# Editing a helical minibinder against a DUF2577 family protein

The starting design is a 65-residue minibinder that lays two helices across the strands and adjoining loops of its target, a DUF2577 family protein from Eubacteriales. All structures and binding effects here are computed predictions, not laboratory findings.

Target sequence: MNIEQTQEATSLKQLFQQMVPEAVEVLRGTVISASPLKIQVENDDKLVLTQNIICLPRHLSTYTTTIDIQLGKGTINSVTRSGQGTHPHGNSGEHGGHTAGDGAHDHPDTEGAHVHNVATFNIYGAAMTVYNGLKAGEKVFILSFNHGKKYYILDREA

Starting design: GSSSSSSSRALRRRTKLLWIAYTVRRVAPLIAAGASEDQVLAFLERIDDNRDPILDRFARELDQQ

Modelled complex:
């Protein structure tokens, strides 16, 4: 290493002040594989980072969280499940809770897409899985520290 | 910018670069002061826990330029 070491320019105190602790570096890499995680460092053909020295932040992984969804007006497309079949009913005018407000009649349940206008659409406490793990071919920014023995993935480039 | 167009993609890219610069600027003094590996990782994890509100602030600031 040929860092500025001149006896004239440096007192002993200045030399200690110029001793730089292990520097951080920001590197670029390309993901070779996602599982196991391997990353090729772009400026070093022989440096491939393996999972044991990579620290991956949560936002660059697959994780589960809980969400609430509260939406205003909208539509819901649905498909009635097979097996919502014909419900026979008599002519007595009573239809065992078939549908309120409709008269008695025989008809098959409709199979197919249904569109519903809703005033609100609310989901509370739903589990959501976030699939944001790194994929082969993606480019990342990497923080190198601990004398080049540990690497933290800062974010994907795109 | 809240569009899913190419301008929204450019805003997201600039915001990520600010996030990287922010993270490096916050952690570099800690490393220079001789913090242990565990201290550095704990600090980075704490920064990462606040990633979304910080990115959101950066996006708003960039969109106002």
């Amino acid at each position: 290493m040929n860092i500025e070491q001149t006896q004239e320019a440096t007192s002993l105190k200045q030399l200690f002040q110029q001793m730089v602790p292990e520097a951080v570096e920001v590197l670029r890499g390309t993901v070779i594989s996602a599982s196991p995680l391997k990353i090729q460092v772009e400026n070093d053909d022989k440096l491939v980072l393996t999972q044991n020295i990579i620290c991956l932040p949560r936002h660059l992984s697959t994780y589960t969280t809980t969400i609430d969804i509260q939406l205003g007006k909208g539509t819901i497309n649905s498909v009635t499940r097979s097996g919502q079949g014909t419900h026979p009913h008599g002519n007595s005018g009573e239809h065992g809770g078939h549908t309120a407000g409709d008269g008695a009649h025989d008809h098959p349940d409709t199979e197919g897409a249904h569109v519903h206008n809703v005033a609100t659409f609310n989901i509370y406490g739903a589990a959501m899985t976030v699939y944001n793990g790194l994929k082969a071919g993606e480019k990342v920014f990497i923080l190198s520290f601990n004398h080049g023995k540990k690497y933290y993935i800062l974010d994907r480039e795109a | 910018g809240s569009s899913s167009s190419s301008s929204s993609r450019a805003l997201r890219r600039r915001t990520k670069l600010l996030w990287i610069a922010y993270t490096v600027r916050r952690v570099a003094p800690l490393i220079a002061a001789g913090a242990s590996e565990d201290q550095v990782l704990a600090f980075l994890e704490r920064i990462d826990d606040n990633r979304d509100p910080i990115l959101d602030r950066f996006a708003r600031e960039l969109d106002q330029q």

From the binder's first helix, Leu17, Ile20 and Thr23 cover the target's Phe141 and Leu154. From the second, Val40, Leu41 and Leu44 rest on the target's Cys55, Leu143, Phe145 and Tyr152. Polar contacts border this hydrophobic patch. Each variant is made from, and compared with, the working design, meaning the best so far. Edited residues are always the binder's.

## E37R

Q: Glu37, in the second helix, hydrogen-bonds to the target's Asn146 and lies against its Lys150. What does E37R do?

A: The variant underperforms badly in silico, with no reliable placement on the target. Reversing the charge probably sets up repulsion with Lys150.

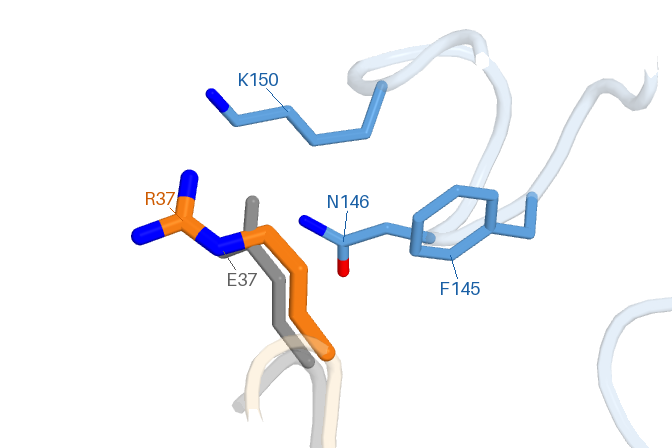
E37R overlaid on the earlier pose, with the old side chain gray, the new one orange, and target Phe145, Asn146 and Lys150 blue. Each close-up shows one of several predicted models, with close polar atoms joined by dashes; the text counts only contacts that most of the models share.

## I20N

Q: Ile20, in the first helix, sits against the target's Phe141 and Leu154. How does I20N fare?

A: It is predicted to bind far worse, and no convincing pose emerges. Burying asparagine's amide against hydrocarbon would likely cost it hydrogen bonds to water without replacing them.

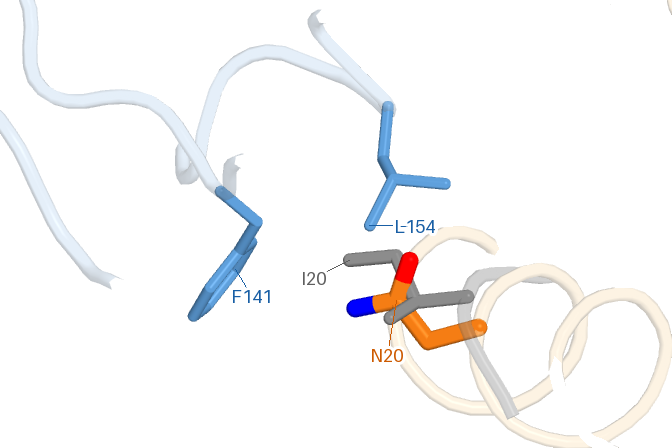
I20N overlaid on the earlier pose, beside target Phe141 and Leu154.

## D48S

Q: Asp48, in the second helix, rests on the target's Pro57 and hydrogen-bonds to its His59. What follows from D48S?

A: The modelled interface deteriorates. Ser48 only grazes target Pro57, His59 and Tyr152, the binder shifts, and its Arg51 stops resting on His59. Serine is probably too short to hold this loop.

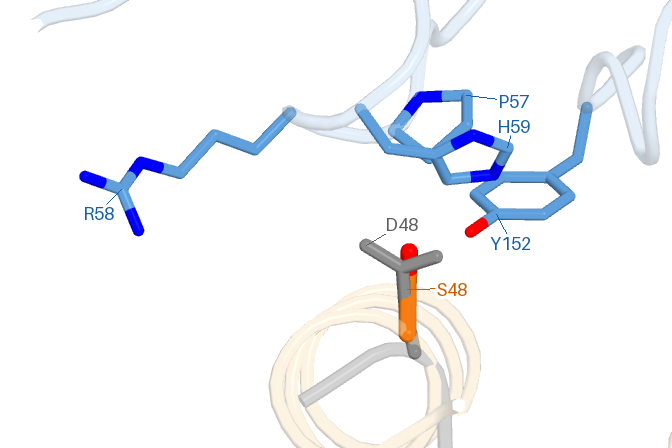
D48S near target Pro57, Arg58, His59 and Tyr152.

## K16D, V24I and R51K

Q: In the first helix, Lys16 touches target Asp155 and hydrogen-bonds to the Ala158 backbone, while the binder's Val24 brushes target Val24, Val26, Leu143 and Leu154. In the second, Arg51 hydrogen-bonds to target His59 and forms a salt bridge with Asp155. What do K16D, V24I and R51K do together?

A: The combination is computed to be unfavorable. Lys51 keeps the salt bridge, but Asp16 puts a negative charge beside Asp155. The binder shifts: Ile24 meets target Phe16, Met19 and Val20, while Leu17 leaves target Phe141. Repulsion is a plausible cause, though no edit is isolated.

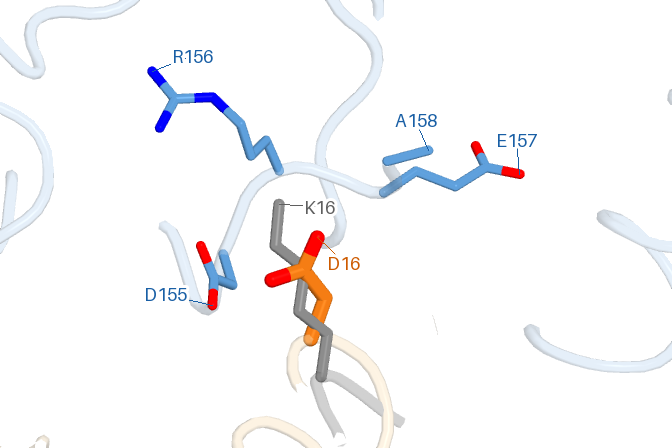
K16D near target Asp155 and Ala158, with the old binder overlaid on the new pose.

## R51Y

Q: Arg51 links the target's His59 and Asp155 through a hydrogen bond and a salt bridge. What is the effect of R51Y?

A: The variant outperforms the starting design in silico and becomes the working design. Tyr51 lies against both residues and hydrogen-bonds to Asp155, while the binder's Lys16 gains a salt bridge to that aspartate. A rigid ring tipped with a hydroxyl may fill this polar site better than a flexible chain.

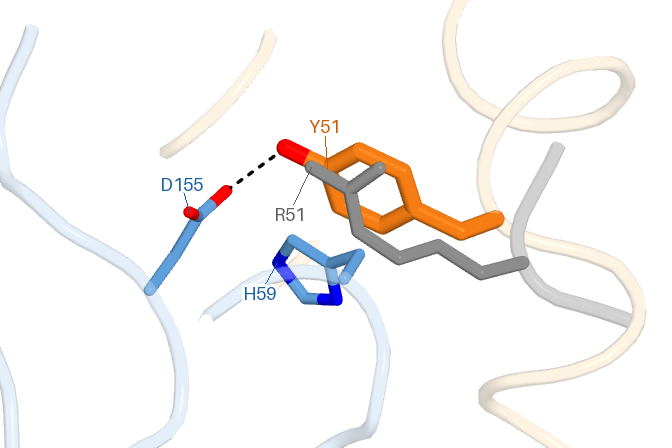
R51Y with target His59 and Asp155.

## A32M, V40M and L41Y

Q: Ala32, late in the first helix, skims target Pro21. In the second, Val40 and Leu41 press on target Phe145, and Leu41 also on Cys55. How do A32M, V40M and L41Y fare?

A: They are predicted to destabilize the complex severely, leaving its arrangement uncertain. All three add bulk, so crowding around Phe145 is possible, but the blame cannot be divided.

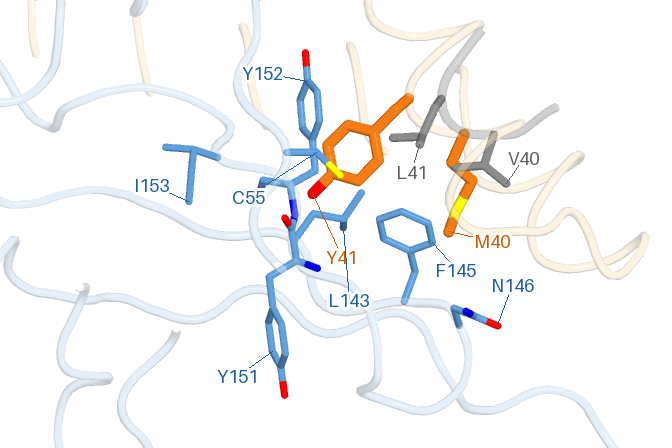
L41Y and V40M overlaid on the earlier pose, near target Cys55, Leu143 and Phe145.

## K16Y

Q: Lys16 now lies along target Asp155, Arg156 and Ala158, forming a salt bridge with Asp155. What does K16Y bring?

A: Predicted binding is much worse, with no dependable pose. Tyrosine cannot form the salt bridge, and its stiff ring may fit poorly along the target's tail.

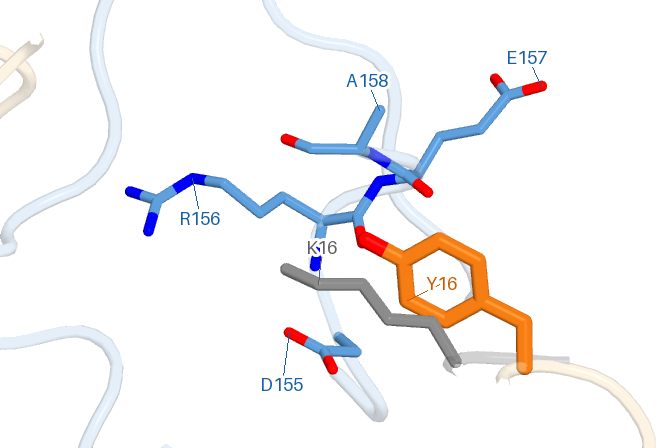
K16Y overlaid on the earlier pose, beside target Asp155, Arg156 and Ala158.

## L17I, A28L and D48F

Q: In the first helix, Leu17 lightly touches target Phe141 and Ala28 has no lasting partner. Asp48 rests on target Pro57 and hydrogen-bonds to His59 and the Arg58 backbone. What comes of L17I, A28L and D48F?

A: The set is computed to be highly unfavorable, and the binder finds no settled position. D48F is a natural suspect, since a phenyl ring cannot replace those hydrogen bonds, but the other edits may contribute.

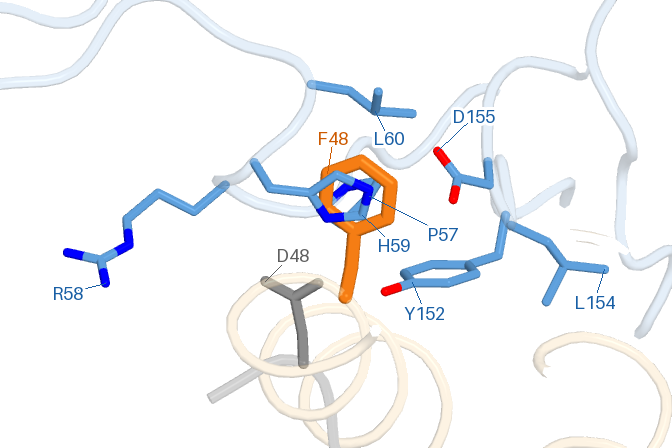
D48F overlaid on the earlier pose, near target Pro57, Arg58 and His59.

## V24L, E37W and D48S

Q: The binder's Val24 contacts target Leu154, Glu37 holds target Asn146 and forms a salt bridge with Lys150, and Asp48 grips the target's His59 loop. How do V24L, E37W and D48S compare?

A: This variant falls far below the working design in silico and lacks a trustworthy pose. D48S was already unfavorable alone, and removing Glu37 as well probably loosens the second helix at both polar attachments.

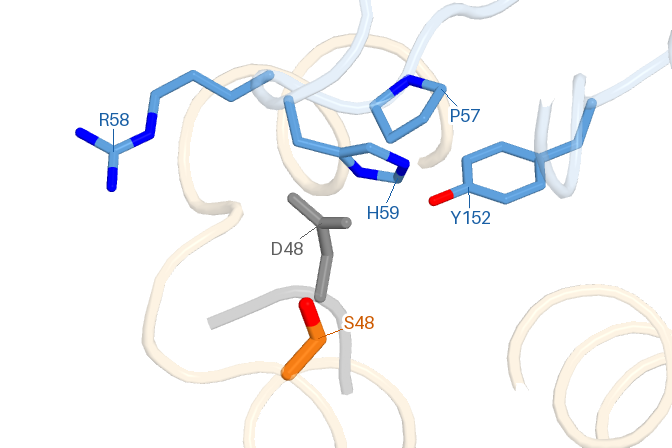
D48S overlaid on the earlier pose, near target Pro57, His59 and Tyr152.

## I20F

Q: Ile20 touches target Phe141, Leu154 and Asp155. What happens with I20F?

A: The variant is predicted to bind worse. Phe20 keeps the same partners, while the binder's Lys16 leaves target Ala158 and hydrogen-bonds to the Arg156 backbone. These contacts do not clearly explain the decline; the ring may simply be too large.

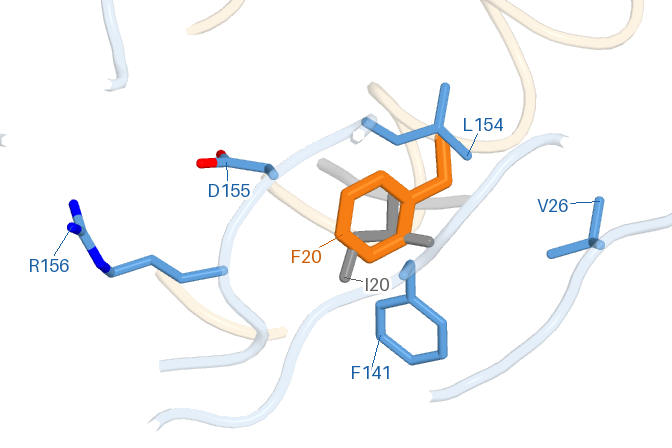
I20F among target Val26, Phe141, Leu154 and Asp155.

## K16H, L44W and Y51Q

Q: Lys16 pairs with target Asp155, Leu44 in the second helix rests on target Tyr152, and Tyr51 spans target His59 and Asp155. What do K16H, L44W and Y51Q yield?

A: The modelled interface deteriorates sharply, with no reliable pose remaining. Mostly neutral histidine would weaken the charge pair, tryptophan could crowd Tyr152, and glutamine lacks tyrosine's ring. Any of these could matter.

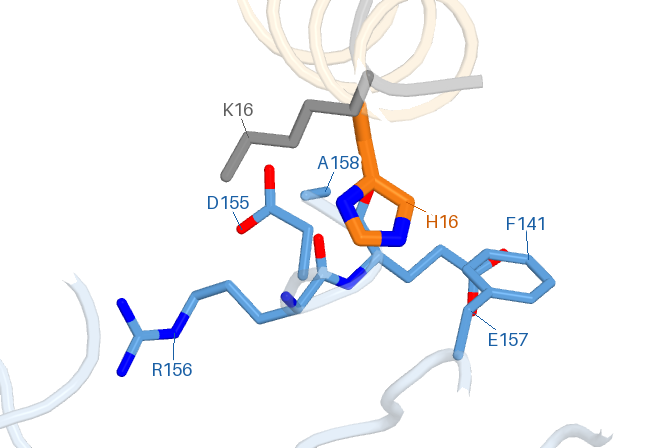
K16H overlaid on the earlier pose, near target Phe141, Asp155 and Arg156.

## L44R

Q: Leu44 meets the ring of the target's Tyr152. What does L44R do alone?

A: It is predicted to destabilize the complex greatly. Arg44 hydrogen-bonds to target His59, Tyr152 and the Leu154 backbone, but the binder moves, pulling Ile20 off target Leu154 and Leu41 off Phe145. The new polar bonds apparently cannot repay the lost hydrophobic fit.

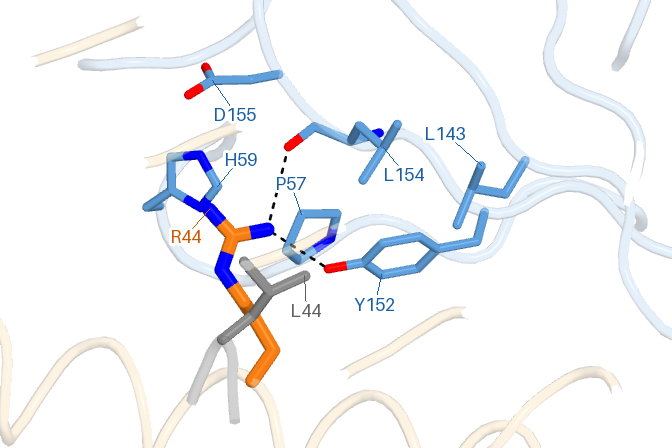
L44R near target His59, Tyr152 and Leu154.

## K16R, I20V and A28R

Q: Along the first helix, Lys16 pairs with target Asp155, Ile20 covers target Phe141 and Leu154, and Ala28 makes no regular contact. How do K16R, I20V and A28R fare?

A: The modelled interface improves, and all three edits pass into the working design. Arg16 keeps the salt bridge despite lying near the target's positive Arg156, Val20 still covers Phe141 and Leu154, and Arg28 reaches target Val24. The binder's Trp19 gains a hydrogen bond to the Leu154 backbone. The smaller valine may let the helix settle, but credit belongs to the set.

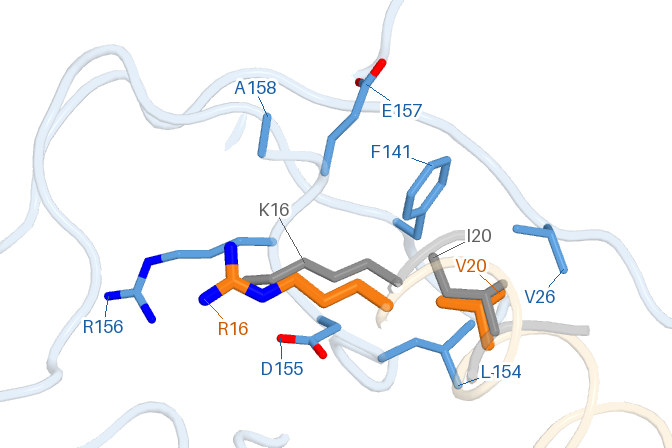
K16R and I20V near target Phe141, Leu154, Asp155 and Arg156.

## I31Y, E37Q and Y51P

Q: Ile31, in the first helix, touches target Glu22 and Val24. Glu37 engages target Asn146 and Lys150, and Tyr51 spans His59 and Asp155. What results from I31Y, E37Q and Y51P?

A: The variant underperforms heavily in silico, without a well-defined pose. Proline removes the tyrosine's contacts and may bend the helix, while glutamine gives up the salt bridge. Their separate costs, and that of I31Y, are unknown.

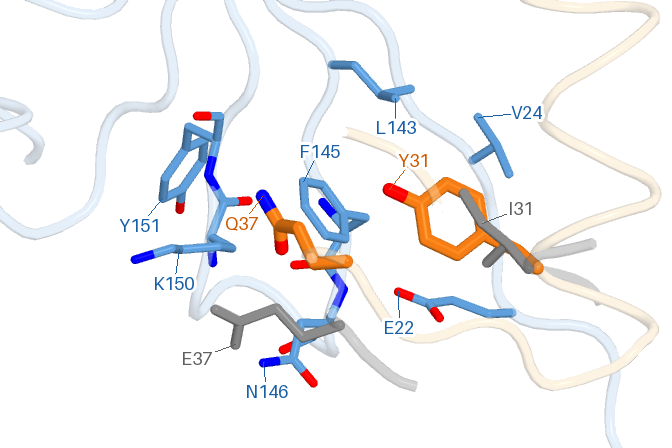
I31Y and E37Q overlaid on the earlier pose, near target Glu22, Val24, Asn146 and Lys150.

## L44I

Q: Leu44 now contacts both Leu143 and Tyr152 of the target. What is the effect of L44I?

A: Predicted binding is far worse. Ile44 retains only Tyr152, and the binder's Asp48, a turn away, loses target Pro57 and the Arg58 backbone. Isoleucine branches closer to the backbone than leucine, so shape seems to matter here as well as hydrophobicity.

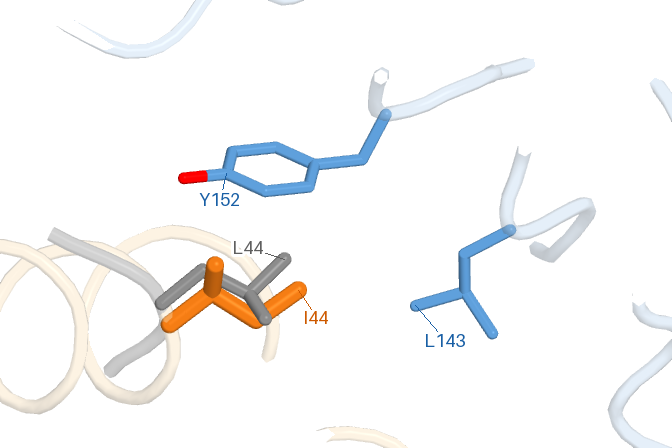
L44I beside target Leu143 and Tyr152.

## S5P, W19Y and I31V

Q: Ser5, in the binder's opening loop, has no steady partner. Trp19 touches target Asp155 and hydrogen-bonds to the Leu154 backbone, and Ile31 meets target Glu22 and Val24. What do S5P, W19Y and I31V change?

A: Predicted binding is about the same, so the working design stands. Pro5 stays clear of the target, Tyr19 makes only glancing contacts, Val31 keeps target Val24, and Asp48 loses its bond to target His59. The lost contacts may be dispensable, or offset in ways not visible here.

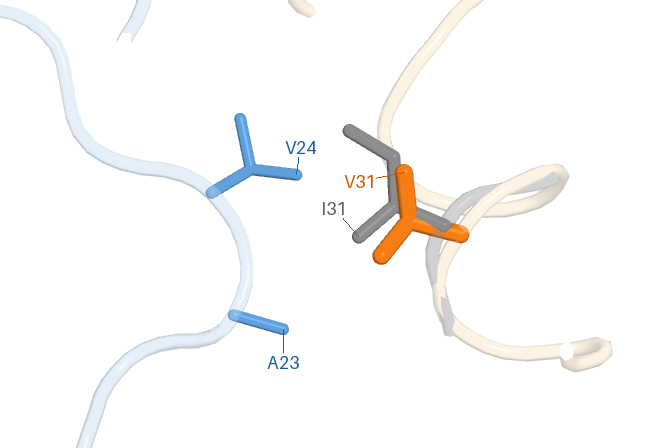
I31V near target Ala23 and Val24, with the old binder overlaid on the new pose.

## V20T, T23S and Y51D

Q: Val20 covers target Phe141 and Leu154, Thr23 also leans on Leu154, and Tyr51 rests on target His59 and hydrogen-bonds to Asp155. How do V20T, T23S and Y51D fare?

A: They are computed to be strongly unfavorable, with no credible pose. The first two edits thin the nonpolar cover over Leu154, and the third would place a negative charge near Asp155. Both effects may contribute.

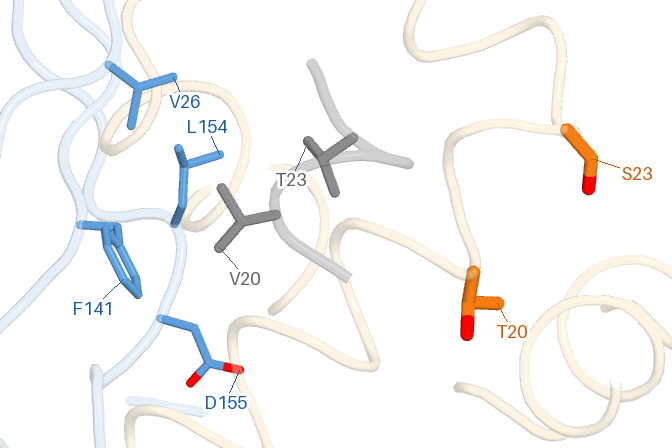
V20T and T23S overlaid on the earlier pose, near target Phe141 and Leu154.

## R16M, E37Q and D48R

Q: Arg16 and Glu37 form salt bridges with target Asp155 and Lys150 respectively, and Asp48 holds the target's His59 loop. What follows from R16M, E37Q and D48R?

A: The variant is predicted to bind worse. Met16 lies on target Phe141, Glu157 and Ala158, and Gln37 keeps the Asn146 hydrogen bond without the salt bridge. Arg48 bonds to His59 and pairs with Asp155, while Tyr51 loses its His59 contact and its Asp155 hydrogen bond. Arg48 may be competing with the tyrosine, though its effect is not isolated.

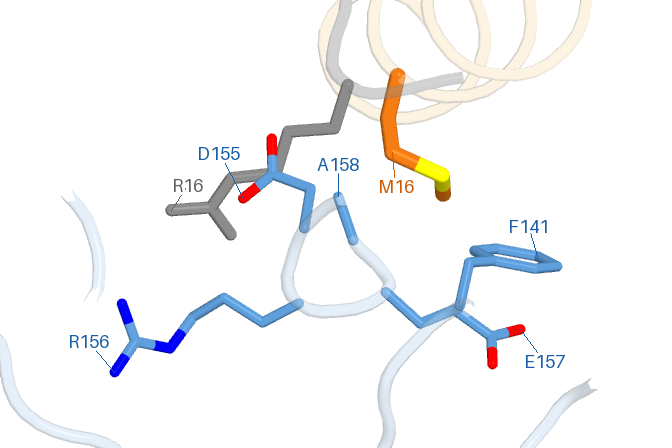
R16M near target Phe141, Asp155, Glu157 and Ala158.

## E37R

Q: In the present working design, Glu37 hydrogen-bonds to target Asn146 and pairs with Lys150. What does E37R do in this setting?

A: The modelled interface deteriorates drastically, and no reliable pose is found. The same result in two backgrounds supports the inference that a positive side chain is unwelcome beside Lys150.

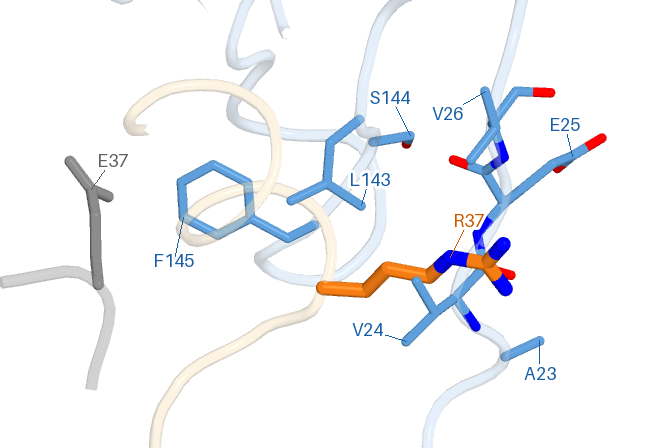
E37R overlaid on the earlier pose, near target Val24, Leu143 and Phe145.

## What this target wants from a binder

The best design overall carries K16R, I20V, A28R and R51Y. It outperforms the start in silico, and its interface is predicted with confidence.

Final design: GSSSSSSSRALRRRTRLLWVAYTVRRVRPLIAAGASEDQVLAFLERIDDNYDPILDRFARELDQQ

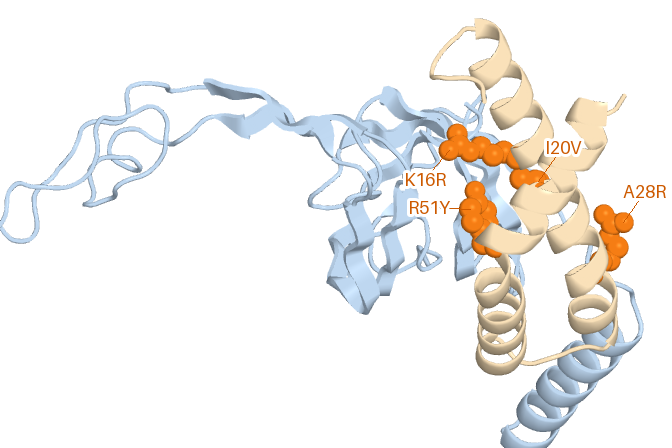
The final complex, with the target pale blue, the binder pale orange, and side chains that differ from the start as orange spheres.

The predictions favor a closely fitted hydrophobic center. Binder position 20 suits a compact, branched, nonpolar side chain, valine or isoleucine, over target Phe141 and Leu154, flanked by Leu17 and Thr23. Position 44 prefers leucine against target Leu143 and Tyr152, where even isoleucine is strongly disfavored. Val40 and Leu41 cover target Phe145, although neither was edited alone.

Around that center, the predictions favor matched polar partners: lysine or arginine at 16 for target Asp155, glutamate at 37 for Asn146 and Lys150, aspartate at 48 for the His59 loop, and tyrosine at 51 across His59 and Asp155. Binder positions 5, 19 and 31 appear more forgiving, at least toward the edits tried together there.

The models argue against polar or bulky side chains at 20 and 44, a positive charge at 37, shortening Asp48, and giving up the positive charge at 16. New hydrogen bonds are unlikely to help predicted binding if they pull the helices off the hydrophobic patch.